# Reading an antibody interface on VraC, one side chain at a time

Let's begin with the surface our antibody covers on VraC, a protein from Staphylococcus. It is a patch of beta strands, bordered by loops and a little helix, where aromatic and aliphatic side chains mingle with charged ones. Every structure and outcome here is computed, and no binding has been measured.

The target: MPSYSNLGPEDVEQQWVHFDEGEVERYRMLIGDVDDGSRSVPVLYCARLWPEFDLFQAINGQELKLRETNVEQNLTLDVHRRYLAELRVLNVRQIRHFSKYQLQLVLYEEGQLAVTIQQTFVKEVRE

The starting antibody Fv: VH: QVQLVQSGAEVKKPGASVKVSCKAFGYTFTKFYIHWVRQAPGQGLEWVGWIDPGDGETNYAQKFQGRVTMTRDTSISTAYMELSRLRSDDTAVYYCARNSRYTPAIAIWGQGTMVTVSS VL: DIQMTQSPSSVSASVGDRVTIACRASESVNSVLNWYQQRPGKAPQLLIYAASTLQSGVPSRFSGSGSGTDFTLTINSLQPEDFATYYCQQHINTTSTFGGGTKLEIK

Predicted complex (target, then binder):
């Protein structure tokens, strides 16, 4: 297992994930999504996966700010399926007292790319 | 210490069934998959299947569909693999194993259980 | 199930040599490929996951590369403890398949 005390490009963590139907329904209610009662998972619900990754937890904290989210969805996500989720550090830059992290989460369904989420975080690093 | 401890060696006749146990120590049993992997003498590794102890869901290699049943008892942190209608080519060491914290890749292996099927 | 084919099935090499072992998947597994080392009489040990990420405690002389269907394990400057059997494994479809193994022997 890699050390996460100093994140670098190509650090990676993989998890088999699935989505609980009740939790997804509660999420839809919170965001005001009055959709069709389908078993599909809203793609932004995948952002709730980040805390399950130790790679993300290595930088998580009150000083961490989300700056950018890019999403590409190729397949509908279904509450009854398991996915291989892969979280990868694409880039780490340090500018004076800030660290900038570009992370990518990919979900695969049966070997096919279903969702790609890239998020850019900025963390203020003080002495 | 994270550890998987398996039941002892078994000798069976063709047509019988065998049930191997795997007791988990040192971690939250329901948080990780338990895989079963076998190795016939002098042969390579063969994945049999996994069980998610959290909800009891299983997934088996196609070769073993209909002959293998994986179960668990969360109250004693123990997983089981039962293989039925045994044949001589089922003779192998059967490992239970747990995935890594950072990947579904297998990282923690039990000591193995020799199952011998002979007429 | 996705079939994994390893080559060669065995290789003889000397301490200090560089050895390369190949693994081919019957369909794309992207980067979801692991490498294991198994010494005689022992359970396998994870060396590499996600095609190229070294497991904690694995010496840097081991490296993995590839994506899709073609993967390579490389051992630089072989040591006596590296003579073992090596297996690749995929797990992209929530099922898993091991390759047939490559036995690395002392020349």
């Amino acid at each position: 297992m890699p050390s996460y005390s100093n994140l670098g490009p190509e650090d990676v963590e993989q998890q088999w994930v699935h989505f609980d139907e009740g939790e997804v329904e509660r999420y839809r209610m919170l965001i005001g999504d009055v959709d069709d009662g389908s078993r599909s998972v809203p793609v932004l619900y995948c952002a709730r996966l980040w805390p399950e990754f130790d790679l993300f937890q290595a930088i998580n904290g009150q000083e961490l700010k989300l700056r950018e989210t890019n999403v590409e969805q190729n397949l509908t996500l279904d509450v009854h399926r398991r996915y291989l989720a892969e979280l990868r550090v694409l880039n780490v830059r340090q500018i004076r007292h800030f660290s900038k992290y570009q992370l990518q989460l990919v979900l695969y369904e049966e070997g096919q790319l279903a969702v790609t989420i890239q998020q850019t975080f900025v963390k203020e690093v003080r002495e | 210490q994270v550890q998987l401890v398996q039941s002892g060696a078994e000798v069976k006749k063709p047509g019988a069934s065998v049930k191997v146990s795997c007791k988990a120590f040192g971690y939250t049993f329901t948080k990780f998959y338990i895989h079963w992997v076998r190795q016939a003498p002098g042969q390579g590794l063969e994945w049999v299947g996994w069980i998610d102890p959290g909800d009891g869901e299983t997934n088996y290699a196609q070769k073993f569909q209909g002959r293998v049943t994986m179960t668990r008892d969360t109250s004693i942190s123990t997983a089981y693999m039962e293989l039925s209608r045994l044949r001589s080519d089922d003779t192998a060491v059967y490992y239970c194993a747990r995935n890594s914290r950072y990947t579904p890749a297998i990282a923690i292996w039990g000591q193995g259980t020799m199952v011998t099927v002979s007429s | 199930d996705i079939q994994m084919t390893q080559s060669p099935s065995s290789v003889s090499a000397s301490v200090g040599d560089r050895v390369t072992i190949a693994c081919r998947a019957s369909e794309s597994v992207n980067s979801v490929l692991n490498w294991y080392q198994q010494r005689p009489g022992k359970a396998p040990q994870l060396l590499i996951y996600a095609a190229s990420t070294l497991q904690s405690g694995v010496p840097s002389r081991f490296s993995g590369s590839g994506s899709g269907t073609d993967f390579t394990l490389t051992i630089n400057s072989l040591q006596p403890e590296d003579f073992a059997t090596y297996y690749c494994q995929q797990h992209i479809n929530t099922t898993s398949t091991f390759g047939g193994g490559t036995k690395l022997e002392i020349k």

Residues are numbered sequentially along each chain, not by an antibody scheme. The heavy chain surrounds target Arg82 with acidic side chains and lays CDR-H3 along the strand bearing Gln14 and Trp16. The light chain covers target Val12, Leu84 and the stretch from Tyr108 to Gly111. At each step we compare one mutation with the parent sequence, meaning the best design so far.

## 1. Heavy S100D

Heavy Ser100, in CDR-H3, has no consistent contact with the target. We make it aspartate, and predicted affinity falls. The variant cannot be placed reliably on VraC, so contacts offer no explanation. Serine stays.

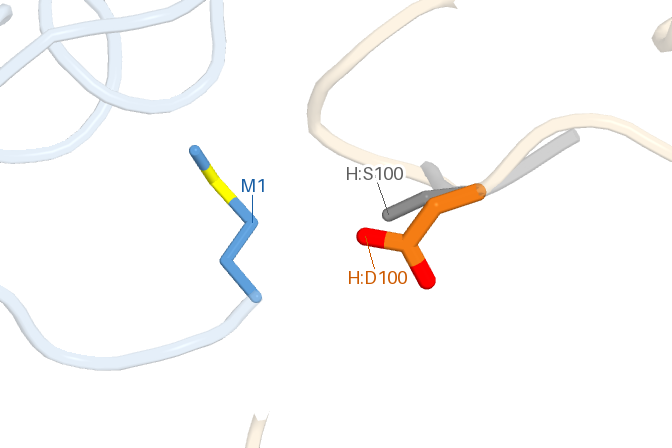
Heavy S100D, with the old side chain in gray, the new one in orange and target Met1 in blue. Each close-up shows one of several predicted models, with close polar atoms joined by dashes; only those that persist from model to model count as bonds in the text.

## 2. Heavy Y102R

Further along the loop, heavy Tyr102 lies against target Met1, Tyr4, Glu13 and Asp54, and shares a backbone hydrogen bond with Gln14. With arginine here, the modelled interface improves, and Y102R enters the parent sequence.

Arginine keeps the backbone bond and rests against target Tyr4, Glu13 and Leu55, while light Thr53 loses touch with target Val12. A positive charge plausibly suits the neighborhood of acidic Glu13 and Asp54, although this model shows no salt bridge from the new residue.

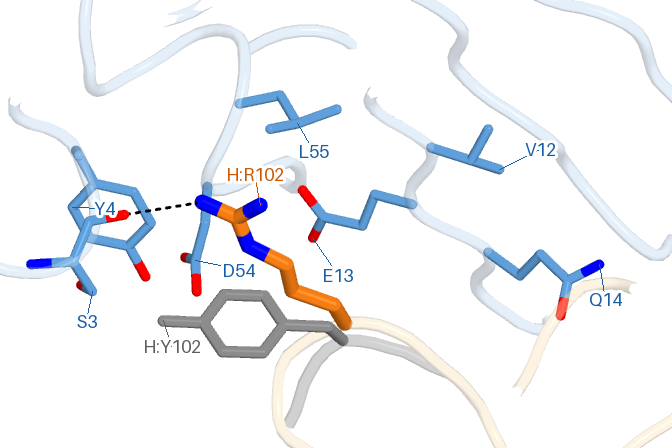
Heavy Y102R among target Tyr4, Glu13, Gln14, Asp54 and Leu55.

## 3. Heavy T103L

Next door, heavy Thr103 hydrogen-bonds to target Gln14 through both backbone and side chain. What about leucine? It is disfavored by the calculation, and we keep threonine. There is no trustworthy structure to inspect, but leucine is larger and has no hydroxyl, which may make it a poor partner for the glutamine.

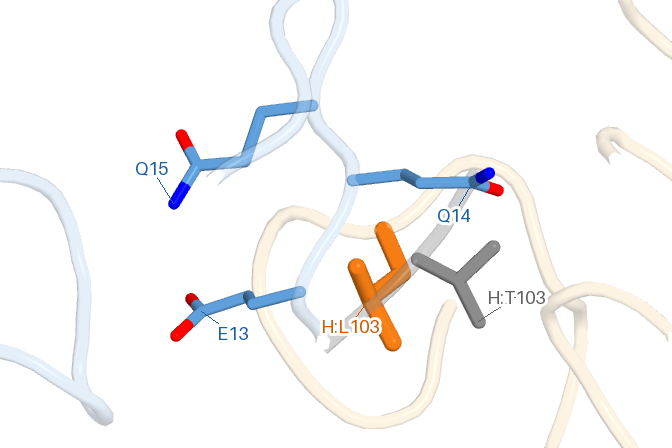
Heavy T103L beside target Glu13, Gln14 and Gln15.

## 4. Light I92L

Now we cross to CDR-L3, where light Ile92 sits against target Gly111, and try its isomer, leucine. Predicted binding is essentially unchanged, so the parent sequence stands. Leucine also reaches Gly111, though light Asn30 slips off target Tyr108. The position of the branch seems to matter little.

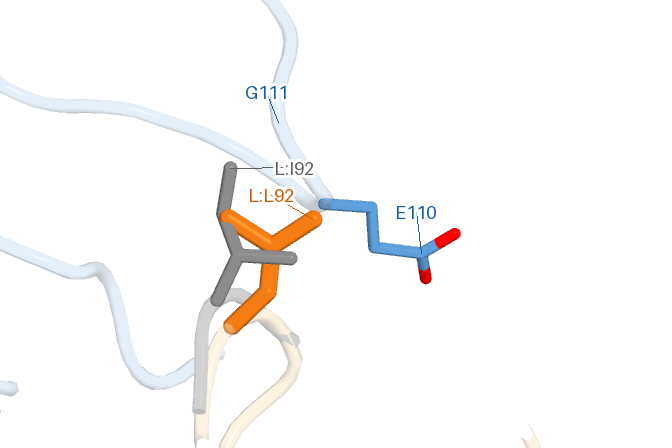
Light I92L with target Glu110 and Gly111.

## 5. Light I92V

We take the same isoleucine, still against target Gly111, and shorten it to valine. Predicted affinity holds about level, and isoleucine stays. Valine maintains the contact, and heavy Pro104 picks up target Leu84. Apparently any of these three aliphatic side chains can cover the glycine.

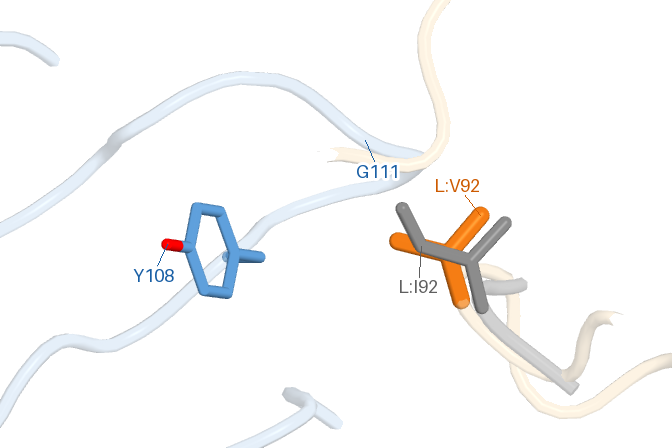
Light I92V with target Tyr108 and Gly111.

## 6. Light S31T

In CDR-L1, light Ser31 makes a hydrogen bond to target Glu86. Threonine adds a methyl group beside the hydroxyl. The calculation shows no real preference, so we retain serine.

Threonine only grazes target Gln14, Glu86 and Arg88, while heavy Pro104 gains contact with target Leu84. Either the hydrogen bond is worth little, or the extra packing may offset its loss.

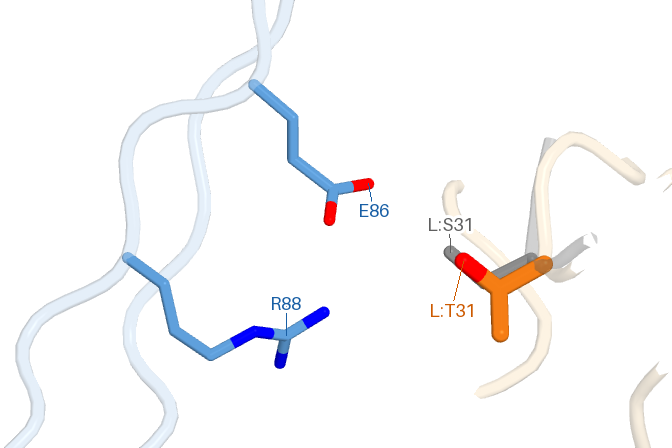
Light S31T near target Glu86 and Arg88.

## 7. Light A50T

Light Ala50, in CDR-L2, rests on target Val12. When it becomes threonine, predicted binding is reduced, and we leave the mutation behind. The bound arrangement is uncertain, but a branched, partly polar side chain may fit badly where a methyl group meets valine.

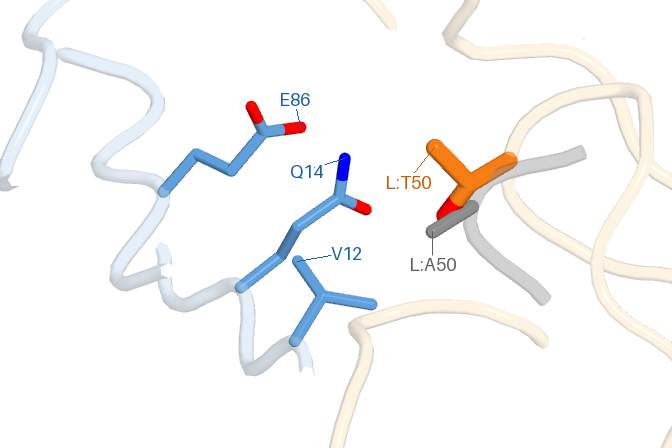
Light A50T with target Val12, Gln14 and Glu86.

## 8. Light V32Y

Back in CDR-L1, light Val32 makes a hydrophobic contact with target Leu84. We substitute tyrosine. The modelled interface deteriorates, so valine remains. The prediction settles on no dependable complex, and we can only suggest that tyrosine's shape or hydroxyl is awkward here.

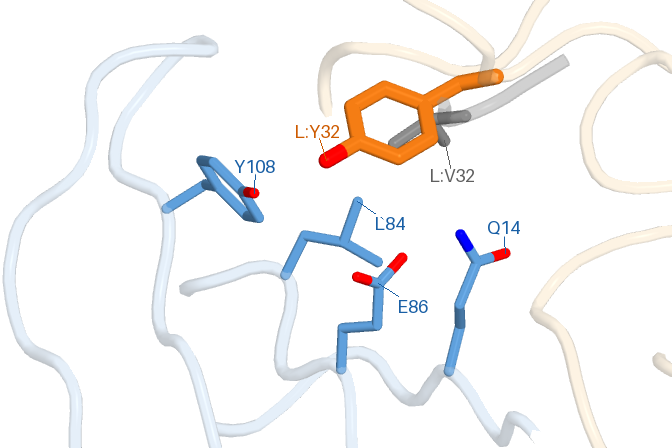
Light V32Y with target Gln14, Leu84, Glu86 and Tyr108.

## 9. Heavy E57D

Turn now to CDR-H2, where heavy Glu57 forms a salt bridge with target Arg82. Aspartate offers the same charge with one carbon less. Predicted affinity hardly moves, and the parent sequence keeps glutamate. Aspartate preserves the bridge and also lies against the arginine, suggesting that either length delivers the charge.

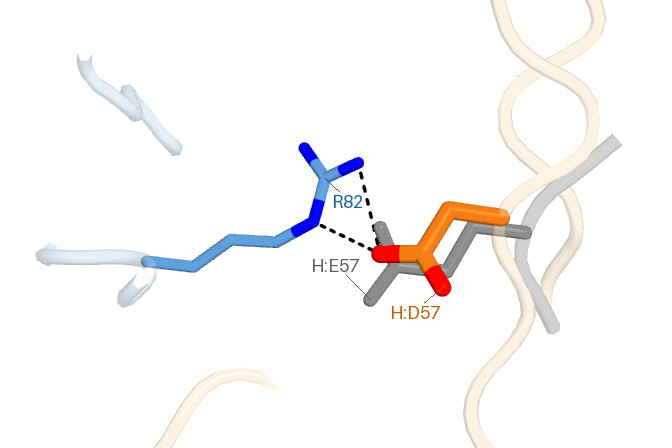
Heavy E57D beside target Arg82.

## 10. Heavy P104D

Heavy Pro104, in CDR-H3, nestles against target Gln14, Gln15 and Trp16. Put aspartate there, and predicted affinity falls sharply. Proline stays.

We have no reliable geometry for this variant, but chemistry suggests two costs. The loop loses the ring that restrains its backbone, and a charge that prefers water arrives beside a tryptophan.

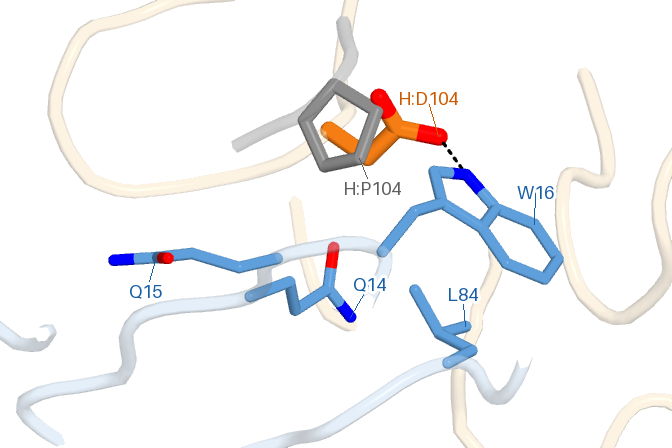
Heavy P104D with target Gln14, Gln15, Trp16 and Leu84.

## 11. Light V32W

We return to light Val32 and its contact with target Leu84, this time with tryptophan. Predicted binding is about the same, and we continue with valine.

Tryptophan still meets Leu84, while light Asn30 loses its packing against target Tyr108. Notice what this says about tyrosine: since a larger ring is tolerated, bulk alone is unlikely to explain that result.

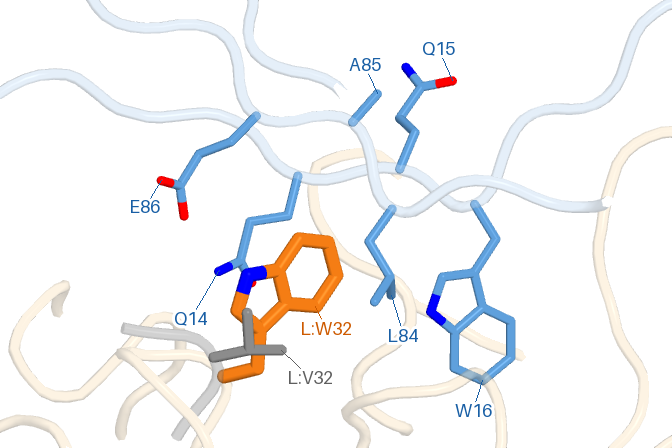
Light V32W with target Gln14, Trp16, Leu84 and Glu86.

## 12. Heavy T103S

Here is heavy Thr103 again, with its hydrogen bonds to target Gln14. Serine keeps the hydroxyl and drops the methyl. The calculation favors it, and T103S joins Y102R in the parent sequence.

Serine itself only brushes Gln14, but its neighbor, heavy Arg102, now packs against target Asp54 and forms a salt bridge with it. Perhaps a smaller residue lets the loop settle differently, which would also fit the result with leucine.

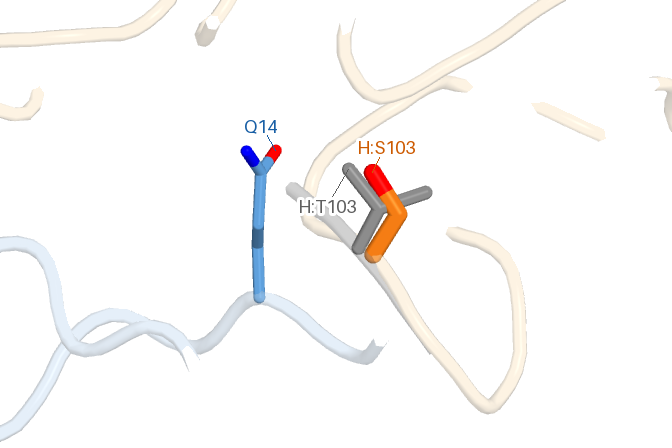
Heavy T103S beside target Gln14.

## 13. Light N30S

Light Asn30, in CDR-L1, leans on target Tyr108 and hydrogen-bonds to the backbone of Gly111. Changing it to serine leaves predicted affinity much as it was, so asparagine stays.

Serine both touches Tyr108 and hydrogen-bonds to it, while heavy Arg102 loses its packing against target Asp54. This looks like an even trade of one hydrogen bond for another.

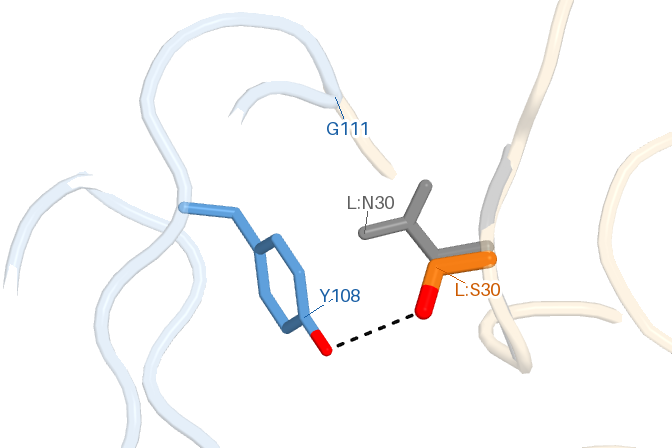
Light N30S with target Tyr108 and Gly111.

## 14. Light N93T

In CDR-L3, light Asn93 lies against target Glu110. We replace it with threonine. Predicted affinity rises markedly, and the mutation is carried forward.

Threonine touches the same glutamate, and the changes appear in the heavy chain. Its Glu57 gains packing against target Arg82, its Ser103 a hydrogen bond to target Gln14, and its Pro104 contact with target Leu84. Meanwhile heavy His35 and Trp50 leave target Trp16, and heavy Arg101 loses a backbone hydrogen bond to target Gln15. Branched threonine may alter the loop and reseat the antibody, but the contacts do not clearly explain so large a gain.

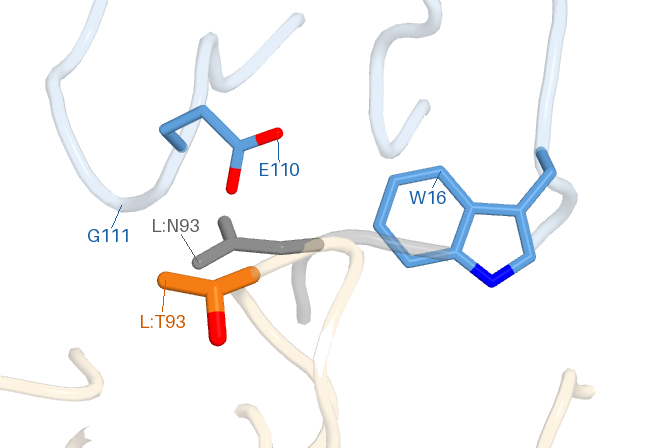
Light N93T with target Trp16, Glu110 and Gly111.

## What VraC asks of a binder

The best design of the series combines heavy Y102R/T103S with light N93T, and its predicted binding is far better than that of the starting design.

Its sequence: VH: QVQLVQSGAEVKKPGASVKVSCKAFGYTFTKFYIHWVRQAPGQGLEWVGWIDPGDGETNYAQKFQGRVTMTRDTSISTAYMELSRLRSDDTAVYYCARNSRRSPAIAIWGQGTMVTVSS VL: DIQMTQSPSSVSASVGDRVTIACRASESVNSVLNWYQQRPGKAPQLLIYAASTLQSGVPSRFSGSGSGTDFTLTINSLQPEDFATYYCQQHITTTSTFGGGTKLEIK

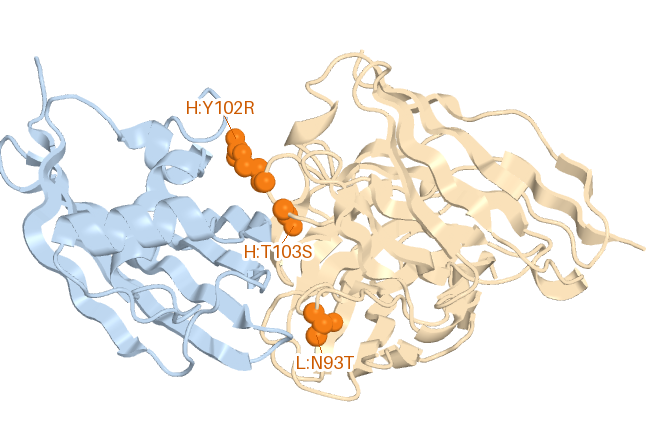
The whole final complex, with VraC in pale blue, the antibody in pale orange and the side chains that differ from the start as orange spheres.

So what do the predictions favor? In this confidently modelled complex, charges are paired. Heavy Asp52, Asp55 and Glu57 surround target Arg82, with either acid acceptable at 57, and heavy Arg101 and Arg102 bridge to target Asp54. Along the strand bearing target Gln14 and Trp16, the preference is for small, polar serine at heavy 103 and proline at 104. Heavy Tyr33 and light Thr94 also cover that tryptophan.

On the light chain, the predictions favor threonine at 93, against target Glu110. They accept isoleucine, leucine or valine at 92, valine or tryptophan at 32 against target Leu84, and small polar residues at 30 and 31. They advise against leucine at heavy 103, threonine at light 50, tyrosine at light 32, and aspartate at heavy 100 or, above all, heavy 104.